# Mutating a minibinder against nucleotide-binding protein P9215_05621

The target is nucleotide-binding protein P9215_05621 from Prochlorococcus marinus.

Target sequence: MAESFSFDVVSDFDRQELVNTLDQVKREISQRYDLKGTETSVDLDKENIFIITNSELTLNSVNDIIRQKAIKRNLSLKIFDYGEIEMVSGNRVKQTILLKQGIKQDIAKKISKNIRDQIKKINVSINGDTLRVASKSKNDLQFAIKLVSELEESLNIPLKANNFR

Starting binder: GLRRYLHHIKYGYEQIREDAEAARRKFKIIRREVFRLRRNRVAREIVPLLDEIDEALASGLSNDEIYRRARSAYRRAKELVEND

The predicted pose of the binder on its target:
């Protein structure tokens, strides 16, 4: 009835930029003195980056390169969920990095609760892997945007406000 | 060999100003791996230099001062490796 303002909360990244990032990572691995003899592999599927290499130190260096190249391509480092380091055959190590994309249901519930706990009479709905935040008050909506930025840091996931109405 | 570890030490101390916690994690790994090579005389001489870096990273000093101390330790480690 009364006029309402709204925005969406989303979590996404540019997959082509990630592909480009990993191409640069592979190039640097092939060129760096401390890495080029290590038979390191870096592979990407829909949900994961898989790294196999010869030591935990080399793995740590590959992860540093991934972060450096991702920053240069404006990818959030919060997309990377680093799994446990596994020992695999040949005295090699493997790490799987899960790519965080979309807002999981349990995380969406936490975001919704946090916003509703702090802003009276705010509407938060969960729509698949996104949220919609609506209010009659522009000031409350601006405060909700601030809360989303704080939640991005505390939850360590990339969150973005868009589709303002 | 030990020359590879020099490169890891160099990348590690260069990281201190931007991300001291990442550098701290890297130096713990470096120290552990170099210590495993302690049958080698040069590796044994590098371990105390890595201890200096770890102590600086735990010290509460500014990142600039930690960087300078780690760079100094690196230069001494480089001399040991290159003169062997």
């Amino acid at each position: 009835m009364a006029e309402s303002f709204s925005f969406d909360v989303v979590s996404d990244f540019d997959r082509q930029e990630l592909v480009n990032t990993l191409d640069q990572v592979k190039r640097e691995i092939s060129q760096r003195y401390d890495l080029k003899g290590t038979e390191t592999s870096v592979d990407l599927d829909k949900e994961n980056i898989f790294i196999i290499t010869n030591s935990e130190l080399t793995l740590n260096s590959v992860n540093d390169i991934i972060r450096q190249k991702a920053i240069k391509r404006n990818l959030s480092l919060k997309i990377f969920d680093y799994g446990e380091i596994e020992m695999v055959s040949g005295n090699r190590v493997k790490q799987t990095i899960l790519l965080k994309q979309g807002i999981k249901q349990d995380i969406a519930k936490k975001i919704s609760k946090n916003i509703r706990d702090q802003i009276k009479k705010i509407n938060v709905s969960i729509n698949g892997d996104t949220l919609r935040v609506a209010s009659k008050s522009k000031n409350d909506l601006q405060f909700a945007i601030k809360l989303v930025s704080e939640l991005e840091e505390s939850l360590n996931i990339p969150l973005k406000a868009n589709n303002f109405r | 060999g030990l020359r590879r570890y020099l490169h890891h030490i160099k990348y590690g101390y260069e990281q201190i100003r931007e991300d001291a916690e990442a550098a701290r994690r890297k130096f713990k790994i470096i120290r552990r791996e170099v210590f495993r090579l302690r049958r080698n005389r040069v590796a044994r001489e590098i371990v105390p230099l890595l201890d200096e870096i770890d102590e600086a990273l735990a010290s509460g000093l500014s990142n600039d001062e930690i960087y300078r101390r780690a760079r100094s330790a690196y230069r001494r480690a480089k001399e040991l490796v290159e003169n062997d």

Every structure and outcome here is a computational prediction, not a laboratory measurement.

## Trial 1: E33S

The starting design is the first baseline. On its second helix, E33 hydrogen-bonds to the backbone of target L57, and E33S shortens this side chain and removes its charge.

Computationally, the binder carrying E33S binds comparably to the baseline. Serine only grazes target L57, which suggests that the hydrogen bond contributes little. The mutation is not kept.

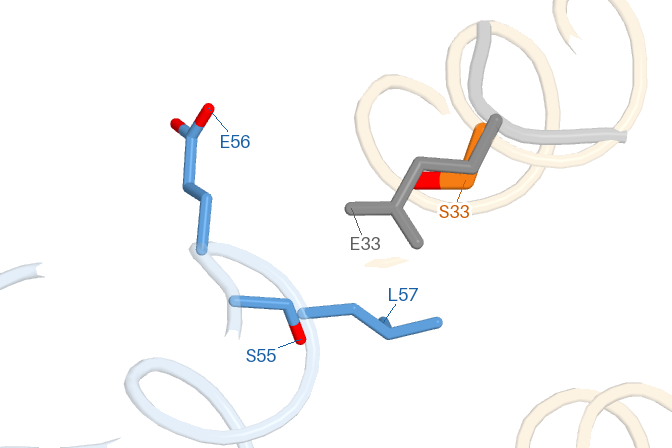
E33S beside target S55, E56 and L57, with the old side chain in gray, the new one in orange and target residues in blue. Only one of the repeated predictions is pictured each time, with dashes for its possible hydrogen bonds; the text follows the consensus of the predictions, so the two can differ.

## Trial 2: Q15N

Binder Q15, on helix 1, makes marginal contact with target D64. Q15N keeps the amide but shortens its reach by one carbon.

Under Q15N, the predicted interaction is probably disfavored, so Q15 stays. Asparagine has no stable contact, and binder R4 moves its hydrogen bonding from the backbone of target D34 to that of target Y33 and K36. Either the shorter reach or this rearrangement could be responsible.

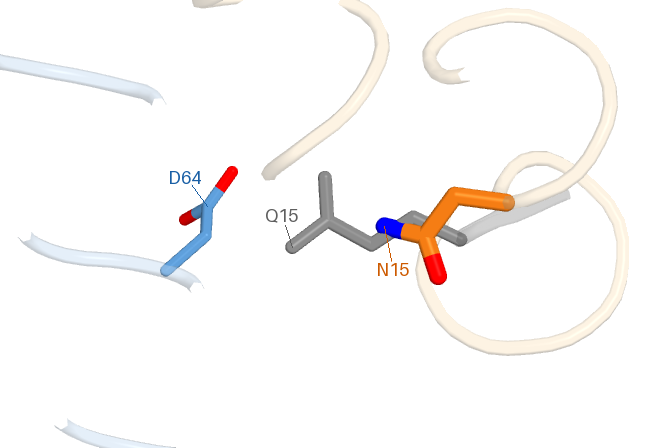
Q15N shown with target D64.

## Trial 3: Y11T

Binder Y11, on helix 1, rests against R32 and D34 in a target loop. Y11T exchanges its aromatic ring for a small, branched side chain.

The variant's engagement with the target is predicted to fade. The binder can no longer be placed reliably, perhaps because threonine cannot cover the loop surface that the ring does. Y11 is retained.

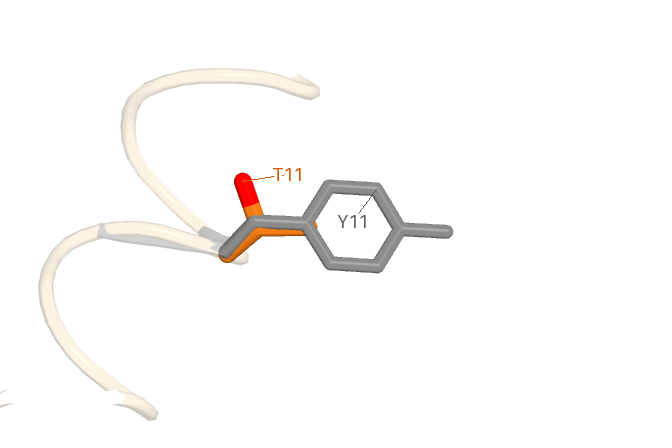
Y11T, with the old binder laid onto the new pose.

## Trial 4: I29S

Binder I29, on helix 2, lies against E56, L57 and N60 of a target helix. I29S makes the position small and polar.

The modelled interaction keeps about the strength of the baseline. Serine just brushes target L57 and N60, and the binder shifts. Among other changes, its K26 loses a hydrogen bond to target N60, while its K10 meets target Y33 and its Y11 hydrogen-bonds to target R32. These gains may offset the lost packing. I29 stays.

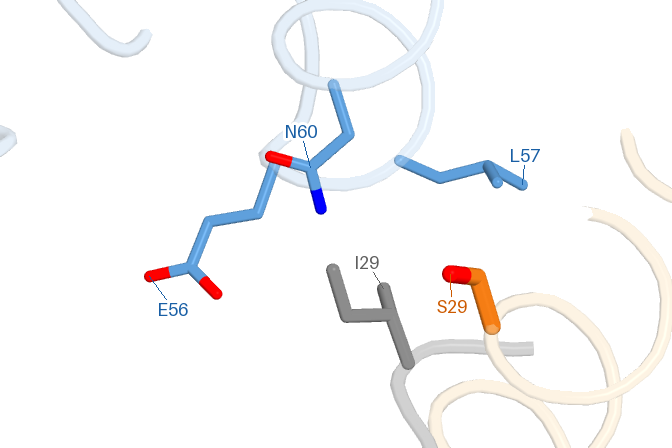
I29S shown with target E56, L57 and N60.

## Trial 5: Y11D

Y11D puts a short, acidic side chain in place of the binder ring that lies on target R32 and D34.

Computationally, this binder binds far less favorably than the baseline, and no dependable arrangement emerges. Aspartate could in principle pair with target R32, but it gives up the ring and may be repelled by target D34. Together with Y11T, this points to a need for a broad packing surface. The mutation is discarded.

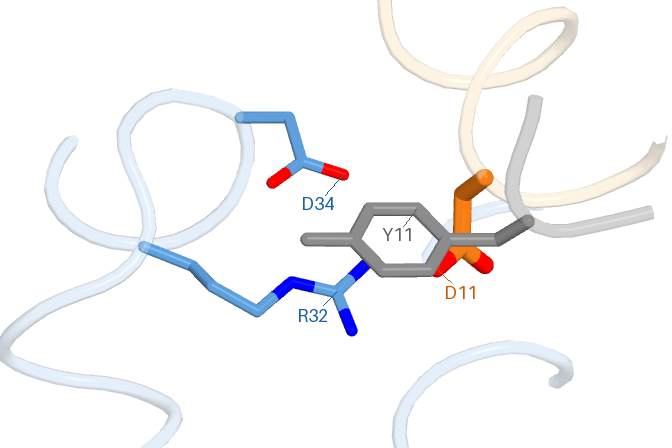
Y11D shown with target R32 and D34.

## Trial 6: H7F

Binder H7, one helical turn from Y11, sits against target Y33 and D34. H7F supplies a purely hydrophobic ring.

Under H7F, the interaction is expected to be essentially unaffected. Phenylalanine keeps the contact with target Y33 but not D34. Binder R4 and E33 lose their hydrogen bonds to the target backbone, and binder I29 leaves target E56, so these contacts appear dispensable. The baseline is unchanged.

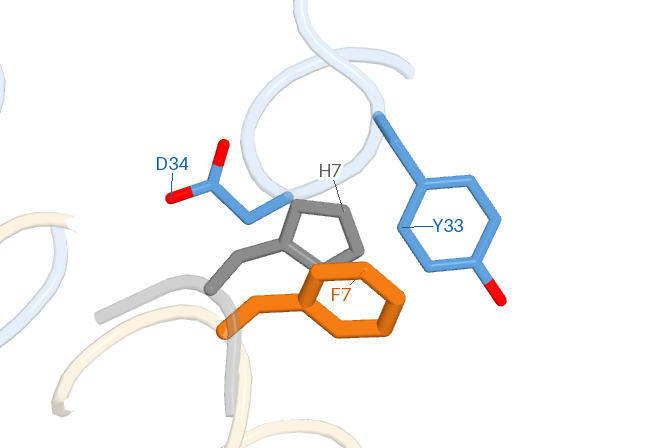
H7F shown with target Y33 and D34.

## Trial 7: D54L

Binder D54 is on helix 3 and has no lasting contact with the target. D54L replaces its charge with a hydrophobic group.

Predicted engagement weakens, and the binder's placement becomes uncertain. The contacts do not explain this, although an effect on the binder's own fold is possible. D54 is kept.

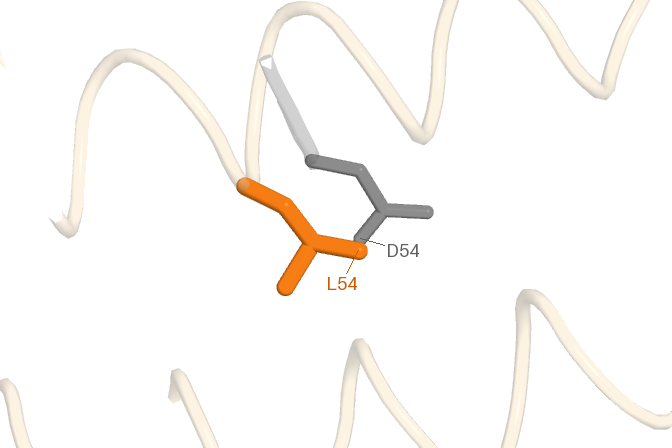
Close-up of D54L on the binder.

## Trial 8: R4N

Near the start of helix 1, binder R4 leans on target D34 and hydrogen-bonds to its backbone. R4N substitutes a shorter, neutral amide.

The modelled interaction gains a little strength, and R4N joins the baseline. Asparagine itself holds no stable contact. However, binder K10 now meets target Y33, and binder Y11 hydrogen-bonds to target R32 and, through its own backbone, to target Y33. Meanwhile, binder K26 releases target N60 and D64, and binder I29 leaves target E56. Removing the long arginine may let helix 1 settle better against the target loop.

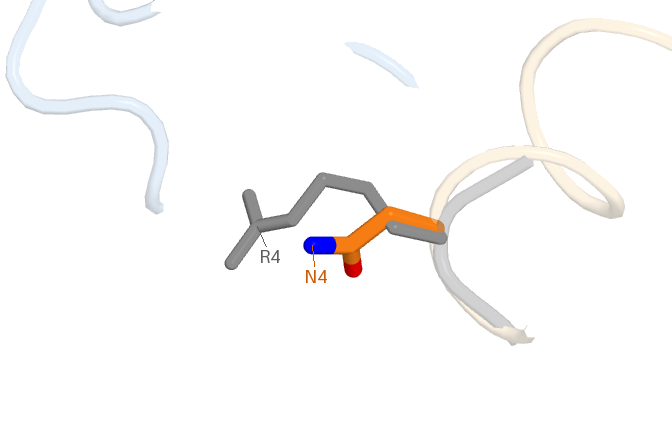
R4N, with the old binder superimposed on the new pose.

## Trial 9: I30F

Binder I30, on helix 2, makes a hydrophobic contact with target L57. I30F introduces a larger, flat side chain.

Computationally, the binder carrying I30F binds much less favorably than the baseline. It finds no well-defined position on the target. The ring is plausibly too bulky for the space beside target L57, so hydrophobicity alone seems insufficient. I30 remains.

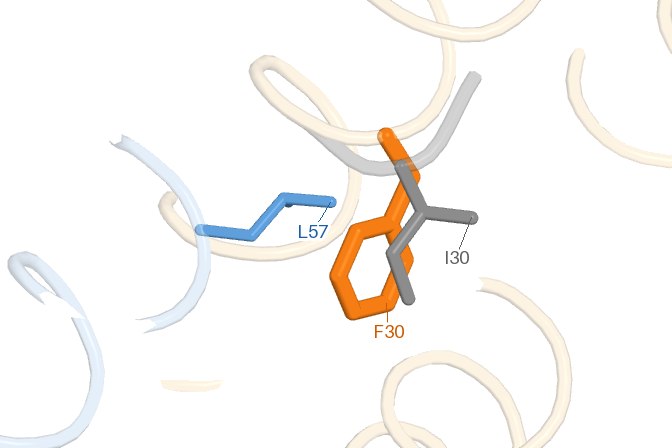
I30F shown with target L57.

## Trial 10: H8Y

Binder H8, on helix 1, touches both D34 in the target loop and L57 in the target helix. H8Y enlarges its ring and adds a hydroxyl.

Under H8Y, the predicted interaction is strongly disfavored, and the complex is too uncertain for new contacts to be assigned. A position between two parts of the target may leave no room for tyrosine. H8 is retained.

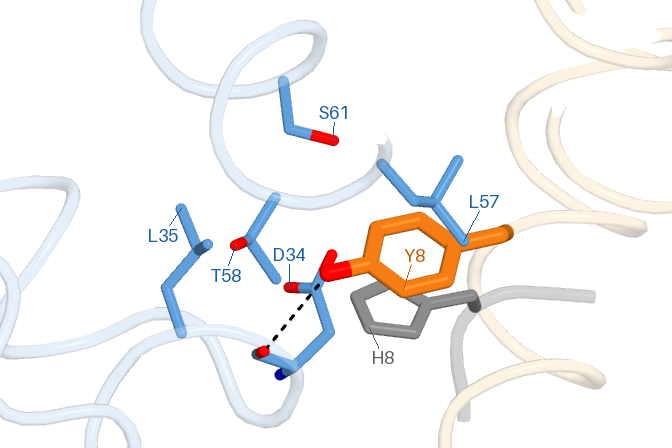
H8Y shown with target D34, L35, L57, T58 and S61.

## Trial 11: H7Y

H7Y makes the same exchange one residue earlier, where the binder's histidine lies against target Y33 and D34.

Engagement is predicted to remain steady, and tyrosine touches the same residues. Binder Q15 and K26 gain polar contacts with target D64, and binder I29 regains target E56. In exchange, binder K10 leaves target Y33, and binder Y11 loses its hydrogen bonds to the loop. The changes appear to cancel, and the mutation is not adopted.

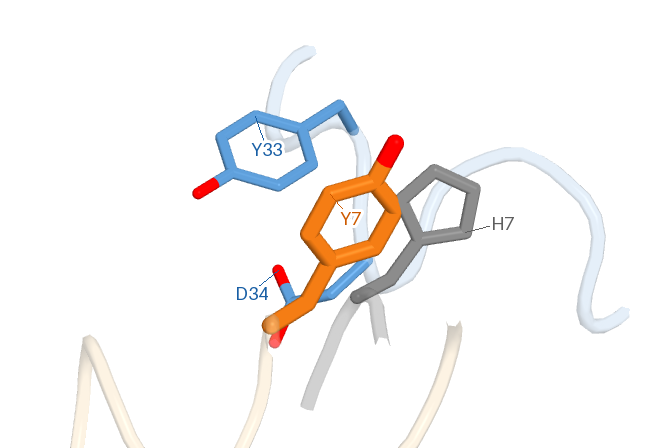
H7Y shown with target Y33 and D34.

## Trial 12: V47I

Binder V47, on helix 3, has no consistent partner on the target. V47I adds one carbon.

The computed interaction roughly matches the baseline in strength. Isoleucine also stays out of the interface. Binder I29 picks up target E56, while binder H8 and K10 lose target D34 and Y33, respectively. This conservative change seems to matter little, and V47 stays.

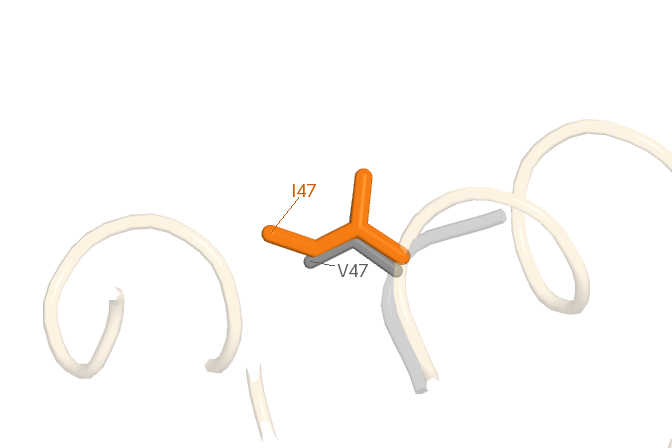
Close-up of V47I on the binder.

## Trial 13: H7D

H7D replaces the binder's histidine next to target Y33 and D34 with a small, negatively charged side chain.

Computationally, the binder carrying H7D binds more favorably than the baseline, so H7D is carried forward with R4N. Aspartate touches the same target residues, and the contacts leave the gain unexplained. Charge alone would have argued against placing an acid beside target D34.

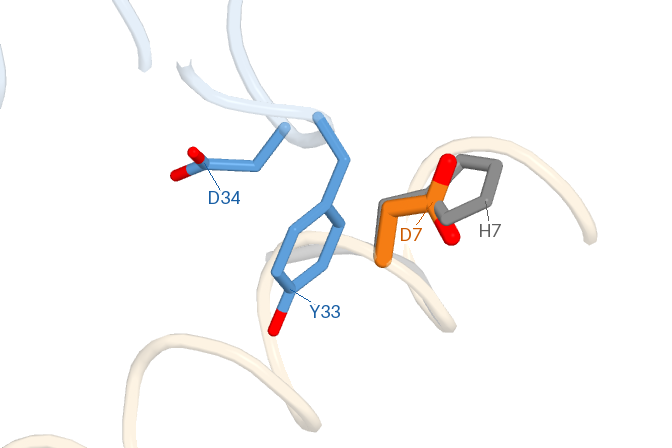
H7D shown with target Y33 and D34.

## Trial 14: Y11W

Binder Y11 now lies across target R32, Y33 and D34, with hydrogen bonds from its side chain to target R32 and from its backbone to target Y33. Y11W offers a larger ring system without the hydroxyl.

Under Y11W, the interaction is predicted to be disfavored. Tryptophan preserves the packing and the backbone bond but loses the hydrogen bond to target R32. Tyrosine's advantage over all three replacements may come from combining a suitably sized ring with a polar tip. Y11 is kept.

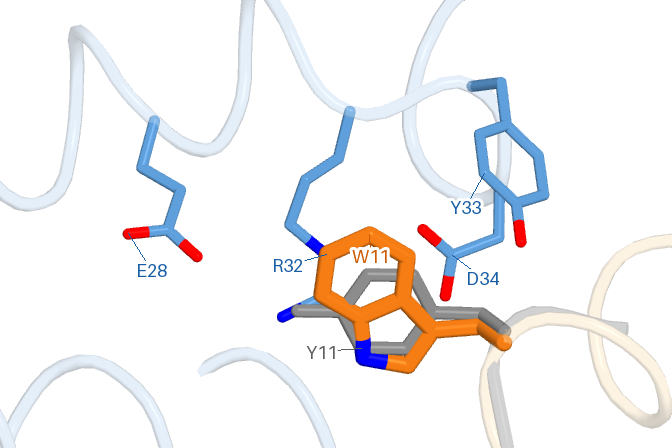
Y11W shown with target E28, R32, Y33 and D34.

## Trial 15: I30Q

I30Q places a flexible, polar amide where the binder's isoleucine meets target L57.

Modelled engagement fades sharply, leaving no trustworthy binding arrangement. Glutamine is probably a poor partner for a leucine side chain, which cannot satisfy its hydrogen-bonding groups. Taken with I30F, this suggests that both shape and hydrophobicity matter here. The mutation is dropped.

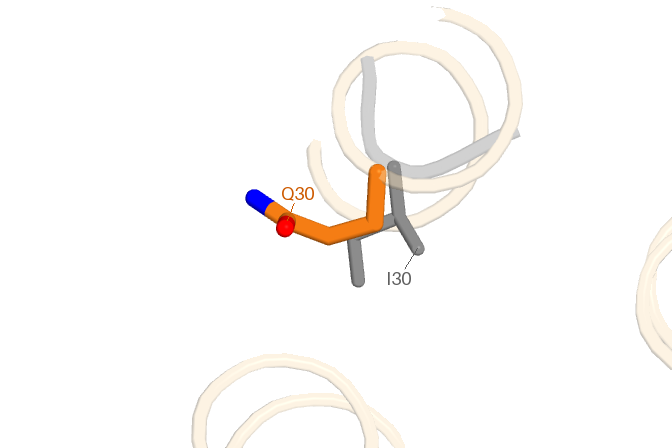
I30Q, with the old binder laid onto the new pose.

## Trial 16: Y13F

Binder Y13 is on helix 1 but makes no sustained contact with the target. Y13F removes only its hydroxyl.

The predicted interaction gains strength over the baseline, and Y13F is carried forward with R4N and H7D. Phenylalanine has no stable target contact either, and binder H8 loses its contact with target D34. Neither observation accounts for the gain, which might instead come from packing within the binder.

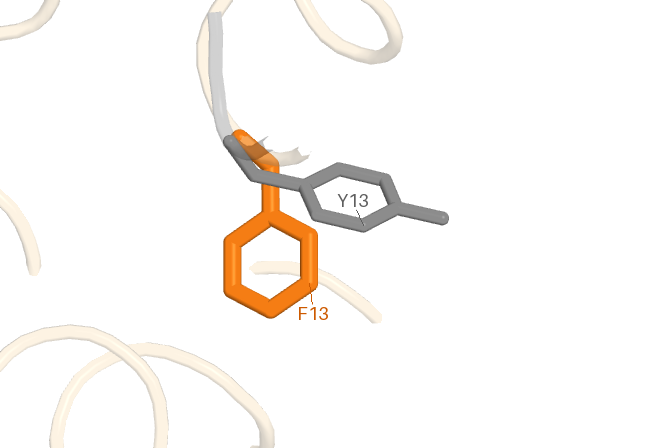
Close-up of Y13F on the binder.

## Trial 17: A22K

Binder A22, on helix 2, is just within reach of target D64. A22K introduces a long, positively charged side chain near that acid.

Computationally, this binder binds far less favorably than the baseline, even though lysine lies against target D64 and hydrogen-bonds to target Q68. The added contacts do not explain the loss. Crowding, or the cost of partly burying a charge, might outweigh them. A22 stays.

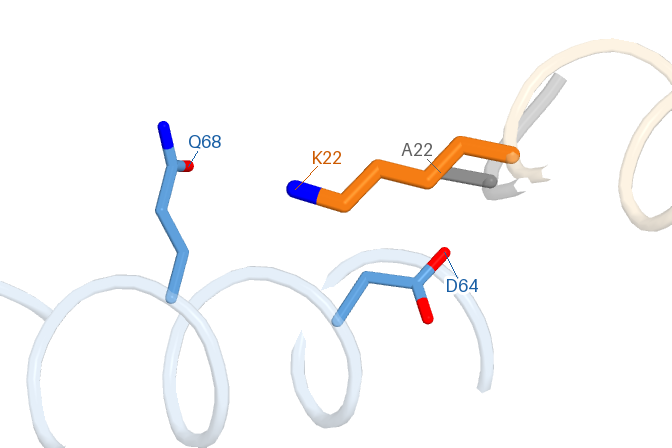
A22K shown with target D64 and Q68.

## Trial 18: D7Y

Binder D7 rests against target Y33 and D34. D7Y returns a ring to this position, now in a binder that carries Y13F.

Under D7Y, the interaction is expected to be largely unaffected. Tyrosine keeps both contacts, binder I29 regains target E56, and binder K26 loses a salt bridge that it makes with target D34 in the baseline. Since tyrosine matches histidine earlier and aspartate here, the preference may depend on the surrounding sequence, and a negative charge does not seem essential. D7 is retained.

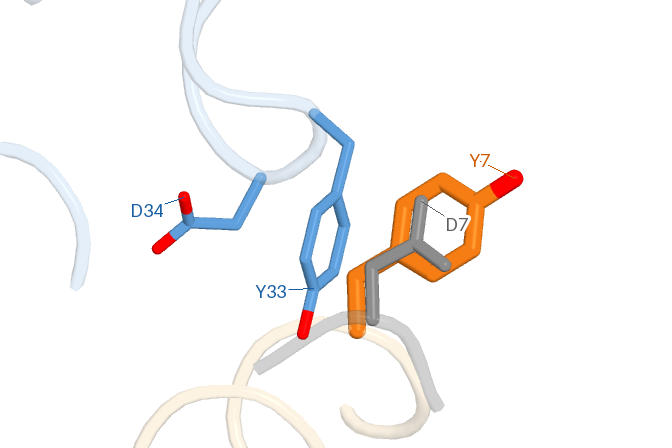
D7Y shown with target Y33 and D34.

## The final design: R4N, H7D and Y13F

The best design carries R4N, H7D and Y13F, all on helix 1. It is predicted to bind far more favorably than the starting design, and its interface is modelled with confidence.

Final binder: GLRNYLDHIKYGFEQIREDAEAARRKFKIIRREVFRLRRNRVAREIVPLLDEIDEALASGLSNDEIYRRARSAYRRAKELVEND

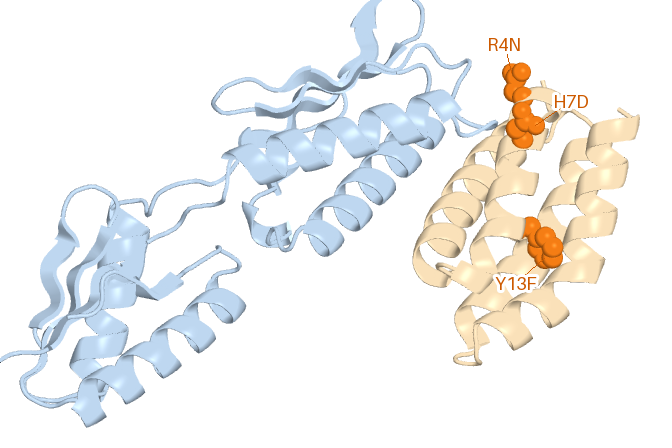
The whole final complex, with the target in pale blue, the binder in pale orange and the side chains changed by R4N, H7D and Y13F as orange spheres.

## What this target wants from a binder

The predictions favor a binder that covers both the target's R32–D34 loop and the helical surface around its L57. At the loop, they favor tyrosine at binder position 11, which supplies packing and hydrogen bonds. Binder D7, K10 and E14 add contacts with target Y33. Position 7 is permissive, with aspartate doing well and aromatic rings tolerated.

Target L57 is surrounded by binder Y5, H8, I29 and I30. Here the predictions prefer a compact histidine at position 8 and a branched, hydrophobic isoleucine at position 30, whereas positions 29 and 33 each tolerate serine. Around these patches, binder R25, K26 and R32 form salt bridges with target D64, D34 and E56, respectively, though no trial mutates them.

Among binder positions without stable target contacts, the predictions favor phenylalanine at 13, aspartate over leucine at 54 and, slightly, asparagine at 4. They argue against replacing binder Y11 with either a small residue or tryptophan, putting bulkier rings at 8 or 30, making 30 polar, placing lysine at 22 and, less certainly, shortening Q15.